Q: A tyrosine on a loop marks one edge of this site on polynucleotide kinase, which also includes a hydrophobic helical face.

The target is: MKPFEKKKIALDFDDTFTLNPTMWHHIVDLMIIEGDFDVRFVTFRYPTDNNSDIEFWANELDIKVIYCGGVQKAQVCAENGWTPDVWIDDMPILIPMKQQLQGMILGIEKNEGKP

The starting minibinder is: SKKEEKALDVLFAALTYNGLPSSPEEIYDRFEEIFKAVGKEVYRDKDGNLVIKLGGLTLEIDVKEIHKAMKKAKAENDMKAILKALEKYTKVTN

The two are predicted to dock like this:
């Protein structure tokens, strides 16, 4: 029998969860209970900020928080040994690691639109 | 434009990829490090702007104003204000 590893969801807090906390509460509950997902808040915030709001909700949802401290989110998640499968984030440019960012810079020279 | 939006997004990521810069000189250093490493033309003009040639665009960045906006954004916990500042204080020309 193969061990089944839960899919990991990185959920942003500011301008994502906070736009409708009641709705997101229900969604996260469904993700955990019915979807068998491993959900965490992953935020650009510093652990030294005033984080009482996100900590309150993390406790209500029984999920962990990863504080990225102004560092690209994928890098911090990897350093925490927790690599998300799904990102729910309103500012996805904060996710890619440095090497991925350099690849995105090179990609801008390509004509991505129709002629 | 869509290319301009992508350019501003990568500027924002370059600015923040390893924590917020603490000085204007750190801003210069990060942009120079990231963009020069992938072969982009980067230089400082006589007015203290940082100039980056990217995808046929010329990006003229007012580093002093970006630094001011970053300090305010950190104090107010408003990271989107940095992107708005990049839009405002980066002159984009073809």

How do they meet?

A: Every structure and effect here is computed, and no binding has been measured. The binder's first two helices cover target Leu101, Met104, Ile105 and Ile108, while its later helices reach target Phe44, Tyr46 and nearby aspartates. Each variant builds on the incumbent, the best design so far.

Q: In A7V+Y17N+F35W+G55Y, Tyr17 starts against target Lys98 and Phe35 against target Ile105, while the other two graze the target. Is affinity gained or lost?

A: Predicted affinity is lost. No reliable pose emerges, so the contacts cannot say which replacement is responsible.

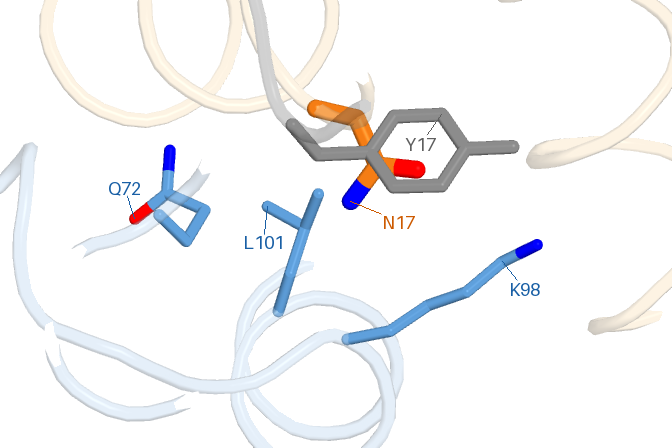
Y17N near target Gln72, Lys98 and Leu101, with the old side chain gray, the new one orange and target residues blue. Here and below, any dashes link polar atoms that lie close in one sampled model; some don't hold up in repeat predictions, and the text doesn't count them.

Q: Lys3 rests on target Ile108, and Asn18 brushes target Val71. Does K3M+N18I weaken or strengthen the association?

A: It greatly weakens the modelled association. The binder has no dependable placement, and either replacement could be the cause.

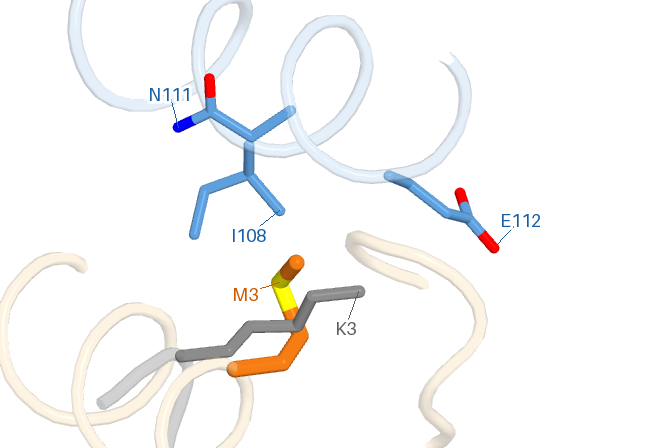
K3M beside target Ile108, Asn111 and Glu112.

Q: Leu20 skims target Tyr46 and Gly70, and Met79 lies against target Phe44. True or false: L20F+M79I costs binding?

A: False; predicted binding improves, making this the incumbent. Phe20 settles onto Tyr46 and Gly70, and Ile79 keeps the Phe44 contact. The broad aromatic ring probably covers these target loops better, though neither replacement is tested alone.

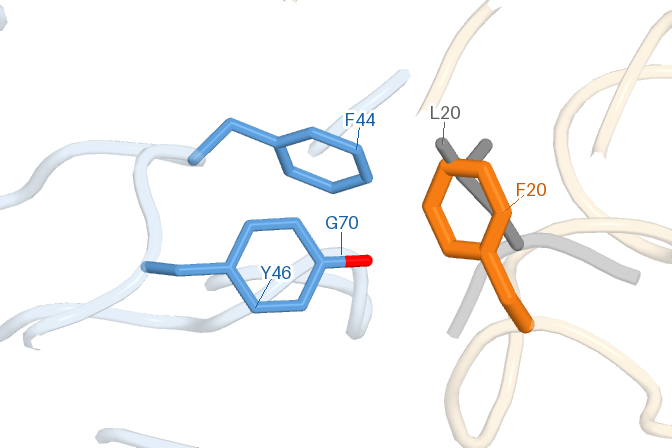
L20F with target Phe44, Tyr46 and Gly70.

Q: What's the verdict on D9V+A14D+F35M+K80L? Asp9 touches target Ile93, Ala14 grazes Leu101, Phe35 meets Ile105, and Lys80 forms salt bridges with target Asp15 and Asp90.

A: Unfavourable, with weaker predicted binding. Binder Asp14 gains a bridge to target Lys98, but Leu80 retains only its contact with target Met91. Removing a positive charge beside two aspartates may contribute.

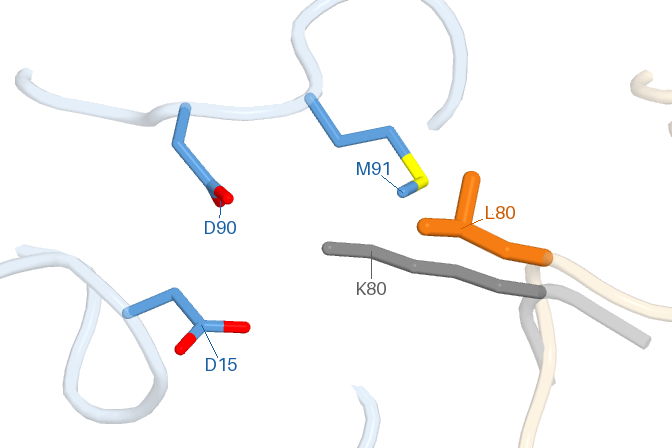
K80L among target Asp15, Asp90 and Met91.

Q: Glu26 has no lasting target contact, and Asn77 only grazes target Asp49. Does E26K+N77G gain or lose affinity?

A: Neither, as predicted, so the incumbent stays. Neither new residue engages the target, suggesting little is at stake here in this design.

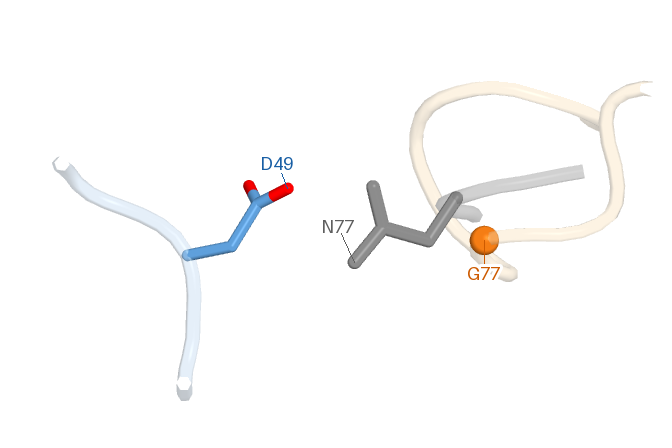
N77G near target Asp49.

Q: Glu33 pairs with target Lys98, and Lys74 leans on target Tyr46. Does E33D+K74Q weaken or strengthen the association?

A: It does neither in the model, and is not kept. The shorter Asp33 preserves the salt bridge, while Gln74 slips almost clear of Tyr46.

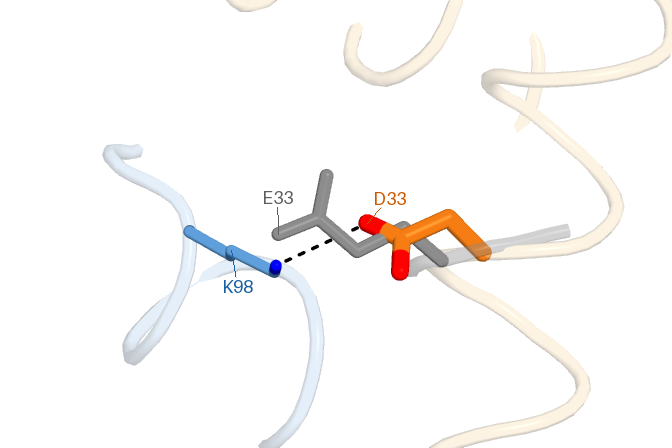
E33D beside target Lys98.

Q: Val10 nestles among target Leu101, Met104, Ile105 and Ile108, and Tyr17 meets target Lys98. True or false: V10A+Y17A costs binding?

A: True; predicted binding falls sharply, with no trustworthy pose. Two small alanines probably leave too little surface against the target helix.

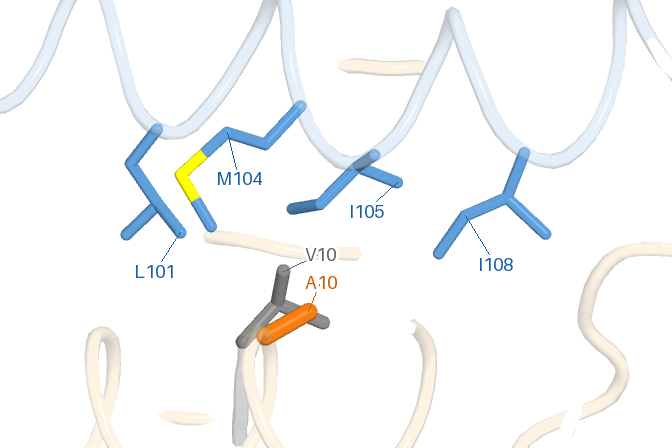
V10A amid target Leu101, Met104, Ile105 and Ile108.

Q: Gly19 lightly touches target Gly70 and Val71, and Val38 sits on target Gln102, Ile105 and Leu106. What's the verdict on G19N+V38Q?

A: Very unfavourable, with far weaker predicted binding and no settled pose. Glutamine may suit that largely hydrophobic patch poorly, and asparagine may disturb the binder's loop.

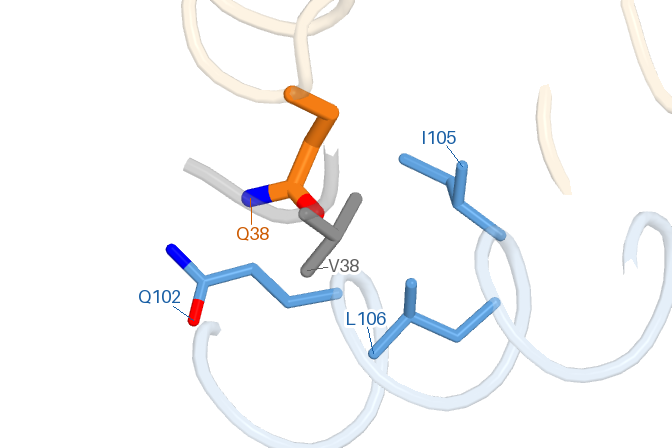
V38Q facing target Gln102, Ile105 and Leu106.

Q: Does K6L+D9K+V10L+K74R gain or lose affinity? On the target, the old residues touch Ile108, Ile93, the hydrophobic helical face and Tyr46, respectively.

A: It gains predicted affinity, and all four replacements carry forward. Leu6 offers target Ile108 a nonpolar partner, Lys9 stays on Ile93, and Leu10 meets Met104 and Ile105. Arg74 keeps target Tyr46 and adds a salt bridge to Asp49. Both hydrophobic matching and charge pairing could help.

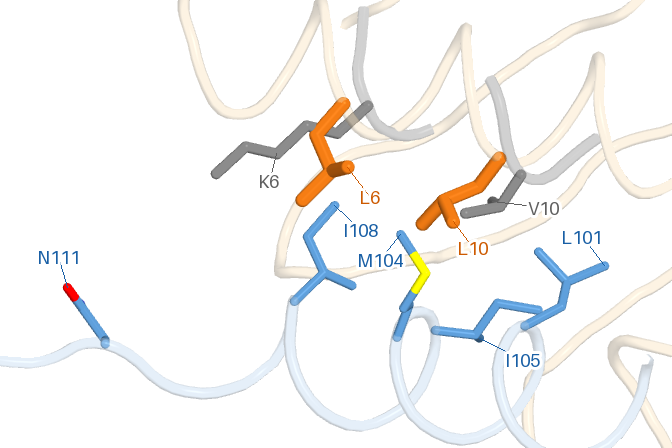
V10L and K6L with target Leu101, Met104, Ile105 and Ile108.

Q: With Leu10 on target Met104 and Ile105, and Asn18 just reaching target Val71, does L10V+N18I weaken or strengthen the association?

A: It severely weakens the computed association, leaving no credible pose. Valine works in earlier designs, and both variants containing N18I fare badly, so suspicion falls on the isoleucine.

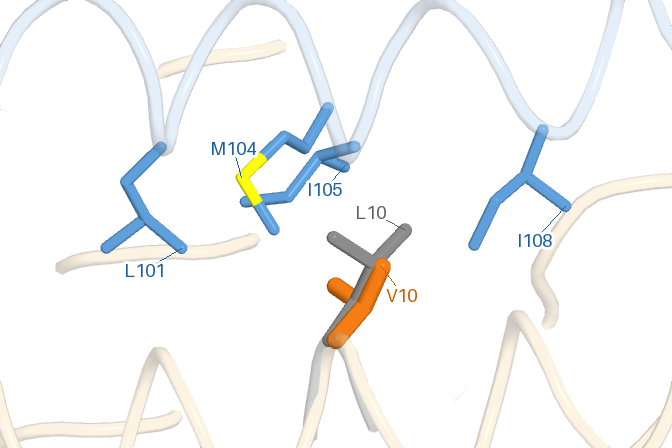
L10V beside target Leu101, Met104, Ile105 and Ile108.

Q: Tyr17 lies along target Lys98, and Phe35 on target Ile105. True or false: Y17Q+F35H costs binding?

A: True, and the predicted loss is large. Gln17 hydrogen-bonds to target Gln72 instead, while His35 makes no stable contact. The new bond apparently cannot make up for exchanging two large rings for smaller, more polar groups.

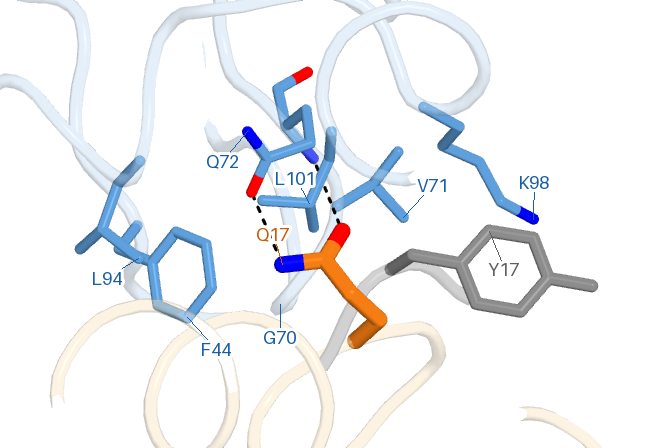
Y17Q near target Gln72, Lys98 and Leu101.

Q: What's the verdict on F12A+T16F+E33K+L54F? Phe12 covers target Met91 and Leu94, Thr16 meets Phe44 and Gln72, Glu33 pairs with Lys98, and Leu54 touches Ile108.

A: Unfavourable; modelled binding weakens. Both new phenylalanines reach additional target residues, but Ala12 loses contact and Lys33 cannot pair with another lysine. Those losses may outweigh the added packing.

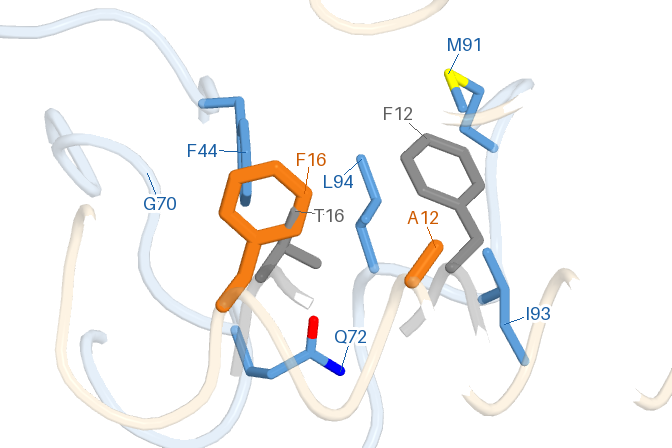
T16F and F12A with target Phe44, Gln72, Met91 and Leu94.

Q: Lys3 contacts target Ile108, and Phe35 target Ile105. Does K3G+F35K gain or lose affinity?

A: It loses a great deal of predicted affinity, and the pose is uncertain. Glycine may loosen the first helix, while charged lysine is probably a poor partner for Ile105.

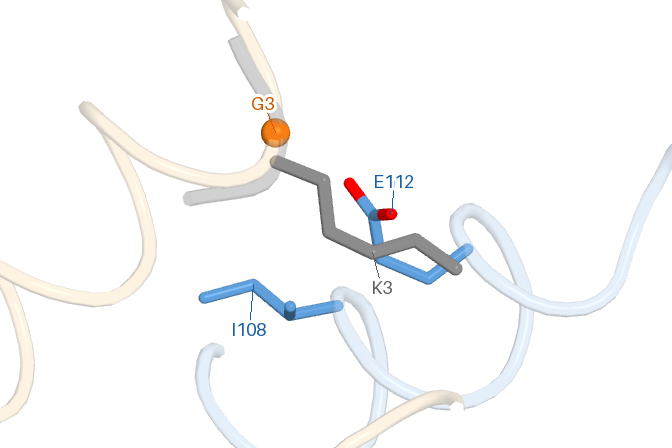
K3G near target Ile108 and Glu112.

Q: Phe35 again starts on target Ile105, while His67 has no steady target partner. Does F35W+H67L weaken or strengthen the association?

A: It strengthens the predicted association and becomes the incumbent. Trp35 holds Ile105, and Leu67 stays off the target. Binder Tyr17 gains target Leu101 and a hydrogen bond to Gln102, and Asn18 bonds to target Lys98 as Glu33 lets go. The larger ring may resettle the interface, though Leu67 could act indirectly. Evidently the earlier failure containing F35W does not rule out tryptophan.

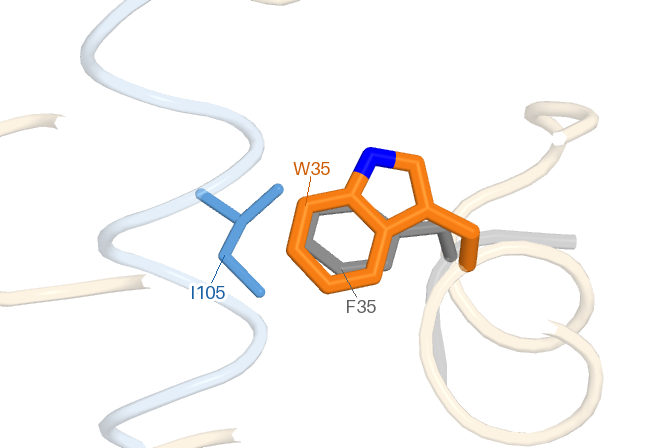
F35W beside target Ile105.

Q: Asn77 now rests against target Arg45, while binder Thr90 makes no regular contact. True or false: N77G+T90V costs binding?

A: True; predicted binding drops. Neither new residue engages the target. Losing the Arg45 contact, absent when N77G first came up, could explain the different outcome.

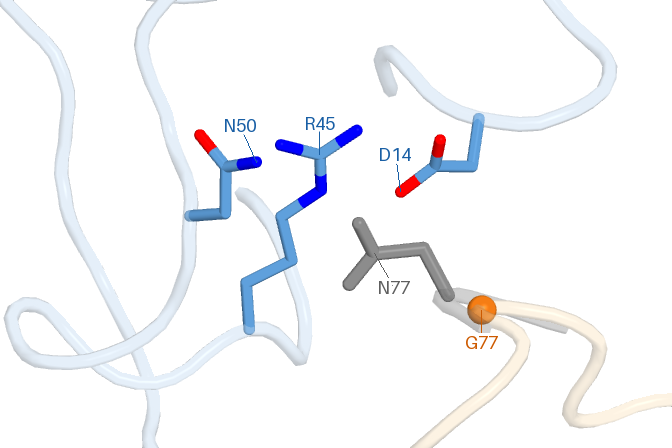
N77G with target Asp14, Arg45 and Asn50.

Q: What's the verdict on S22T+N77G, with Ser22 off the interface and Asn77 on target Arg45?

A: Unfavourable, with weaker binding expected. Neither Thr22 nor Gly77 holds the target. A repeated loss with a different companion points toward N77G.

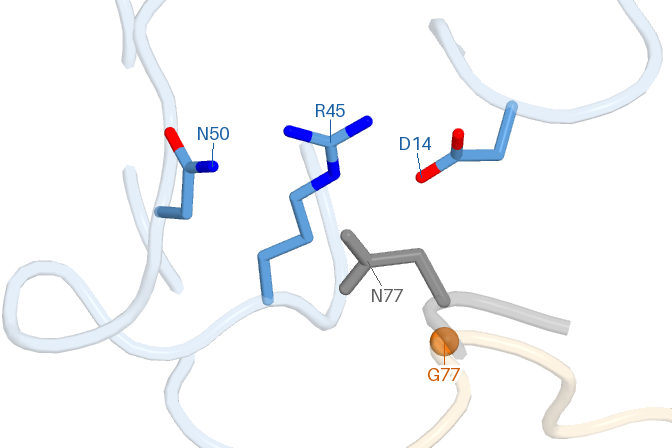
N77G beside target Asp14, Arg45 and Asn50.

Q: Does L6Y+A13I+Y17A+G56K gain or lose affinity? Leu6 touches target Ile108, Ala13 meets Leu101, Tyr17 engages Lys98, Leu101 and Gln102, and Gly56 has a backbone hydrogen bond to Glu112.

A: Predicted affinity falls steeply. Tyr6 and Ile13 broaden their contacts, but Ala17 keeps only target Lys98, and the backbone bonds at binder positions 19 and 56 disappear. Every variant replacing Tyr17 fares worse, suggesting it matters, although none isolates it.

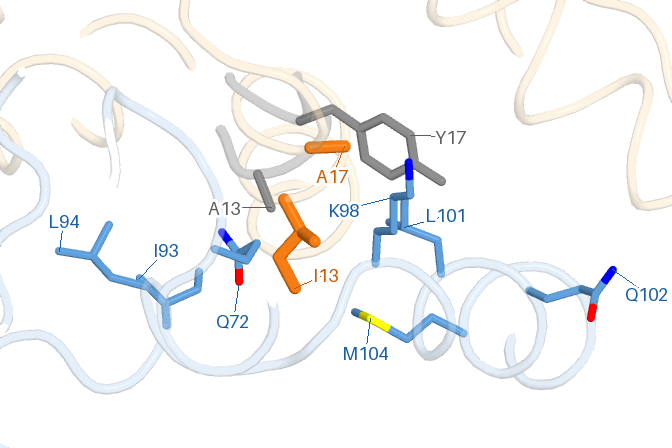
Y17A and A13I among target Gln72, Lys98, Leu101 and Gln102.

Q: Gly19 bonds backbone to backbone with target Gly70, and Val38 touches target Gln102 and Leu106. True or false: G19N+V38R costs binding?

A: True; much of the modelled binding is lost. The binder shifts, that bond breaks, and Arg38 scarcely reaches Leu106. The loop may need glycine, or the patch a compact hydrophobe; these positions only ever change together.

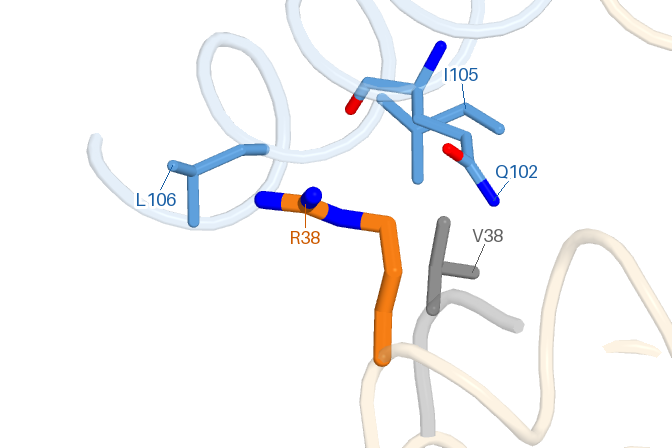
V38R facing target Gln102, Ile105 and Leu106.

Q: Lys40 forms a salt bridge with target Glu109, and Asn77 meets target Arg45. What's the verdict on K40L+N77F?

A: Unfavourable, with reduced predicted binding. Phe77 touches target Arg45 and Asp49, but Leu40 forfeits the bridge, and binder Tyr17 and Asn18 lose their bonds to Gln102 and Lys98. Extra packing seems not to repay these polar losses.

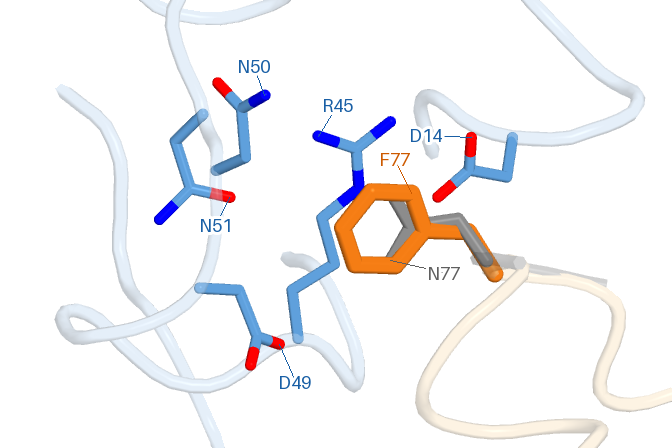
N77F near target Asp14, Arg45 and Asp49.

Q: Which design is best overall?

A: The one carrying K6L+D9K+V10L+L20F+F35W+H67L+K74R+M79I, which has a confidently modelled interface and is predicted to bind far better than the start.

Its sequence is: SKKEELALKLLFAALTYNGFPSSPEEIYDRFEEIWKAVGKEVYRDKDGNLVIKLGGLTLEIDVKEILKAMKKARAENDIKAILKALEKYTKVTN

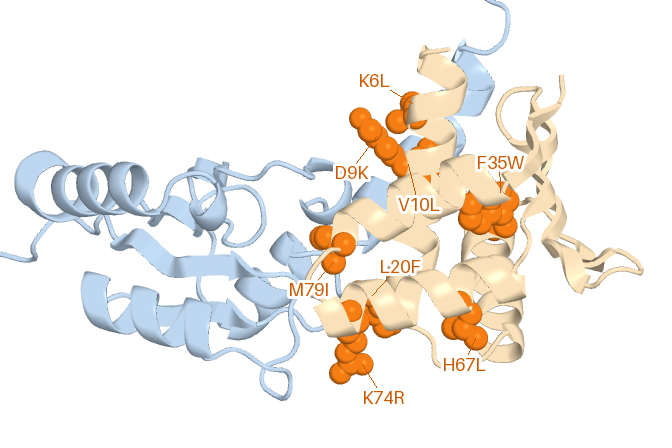
The final complex, with the target pale blue, the binder pale orange and side chains that differ from the start as orange spheres.

Q: What does this target want from a binder?

A: The predictions favour hydrophobic cover for the target helix from Leu101 to Ile108, supplied by binder Leu6, Leu10, Trp35, Val38 and Leu54. They also favour aromatic rings: Phe12 on target Met91 and Leu94, Tyr17 along target Lys98 and Leu101, and Phe20 against target Phe44 and Tyr46.

Around that core, they favour positive side chains, with binder Lys40, Arg74 and Lys80 pairing with target Glu109, Asp49 and Asp90, respectively. In the binder's loops, Asn18, Gly19 and Asn77 look worth keeping.

They disfavour shrinking those rings, putting polar or charged groups at binder positions 35 and 38, and trading the lysine salt bridges for leucine. Because the replacements come in groups, each single-position preference remains an inference.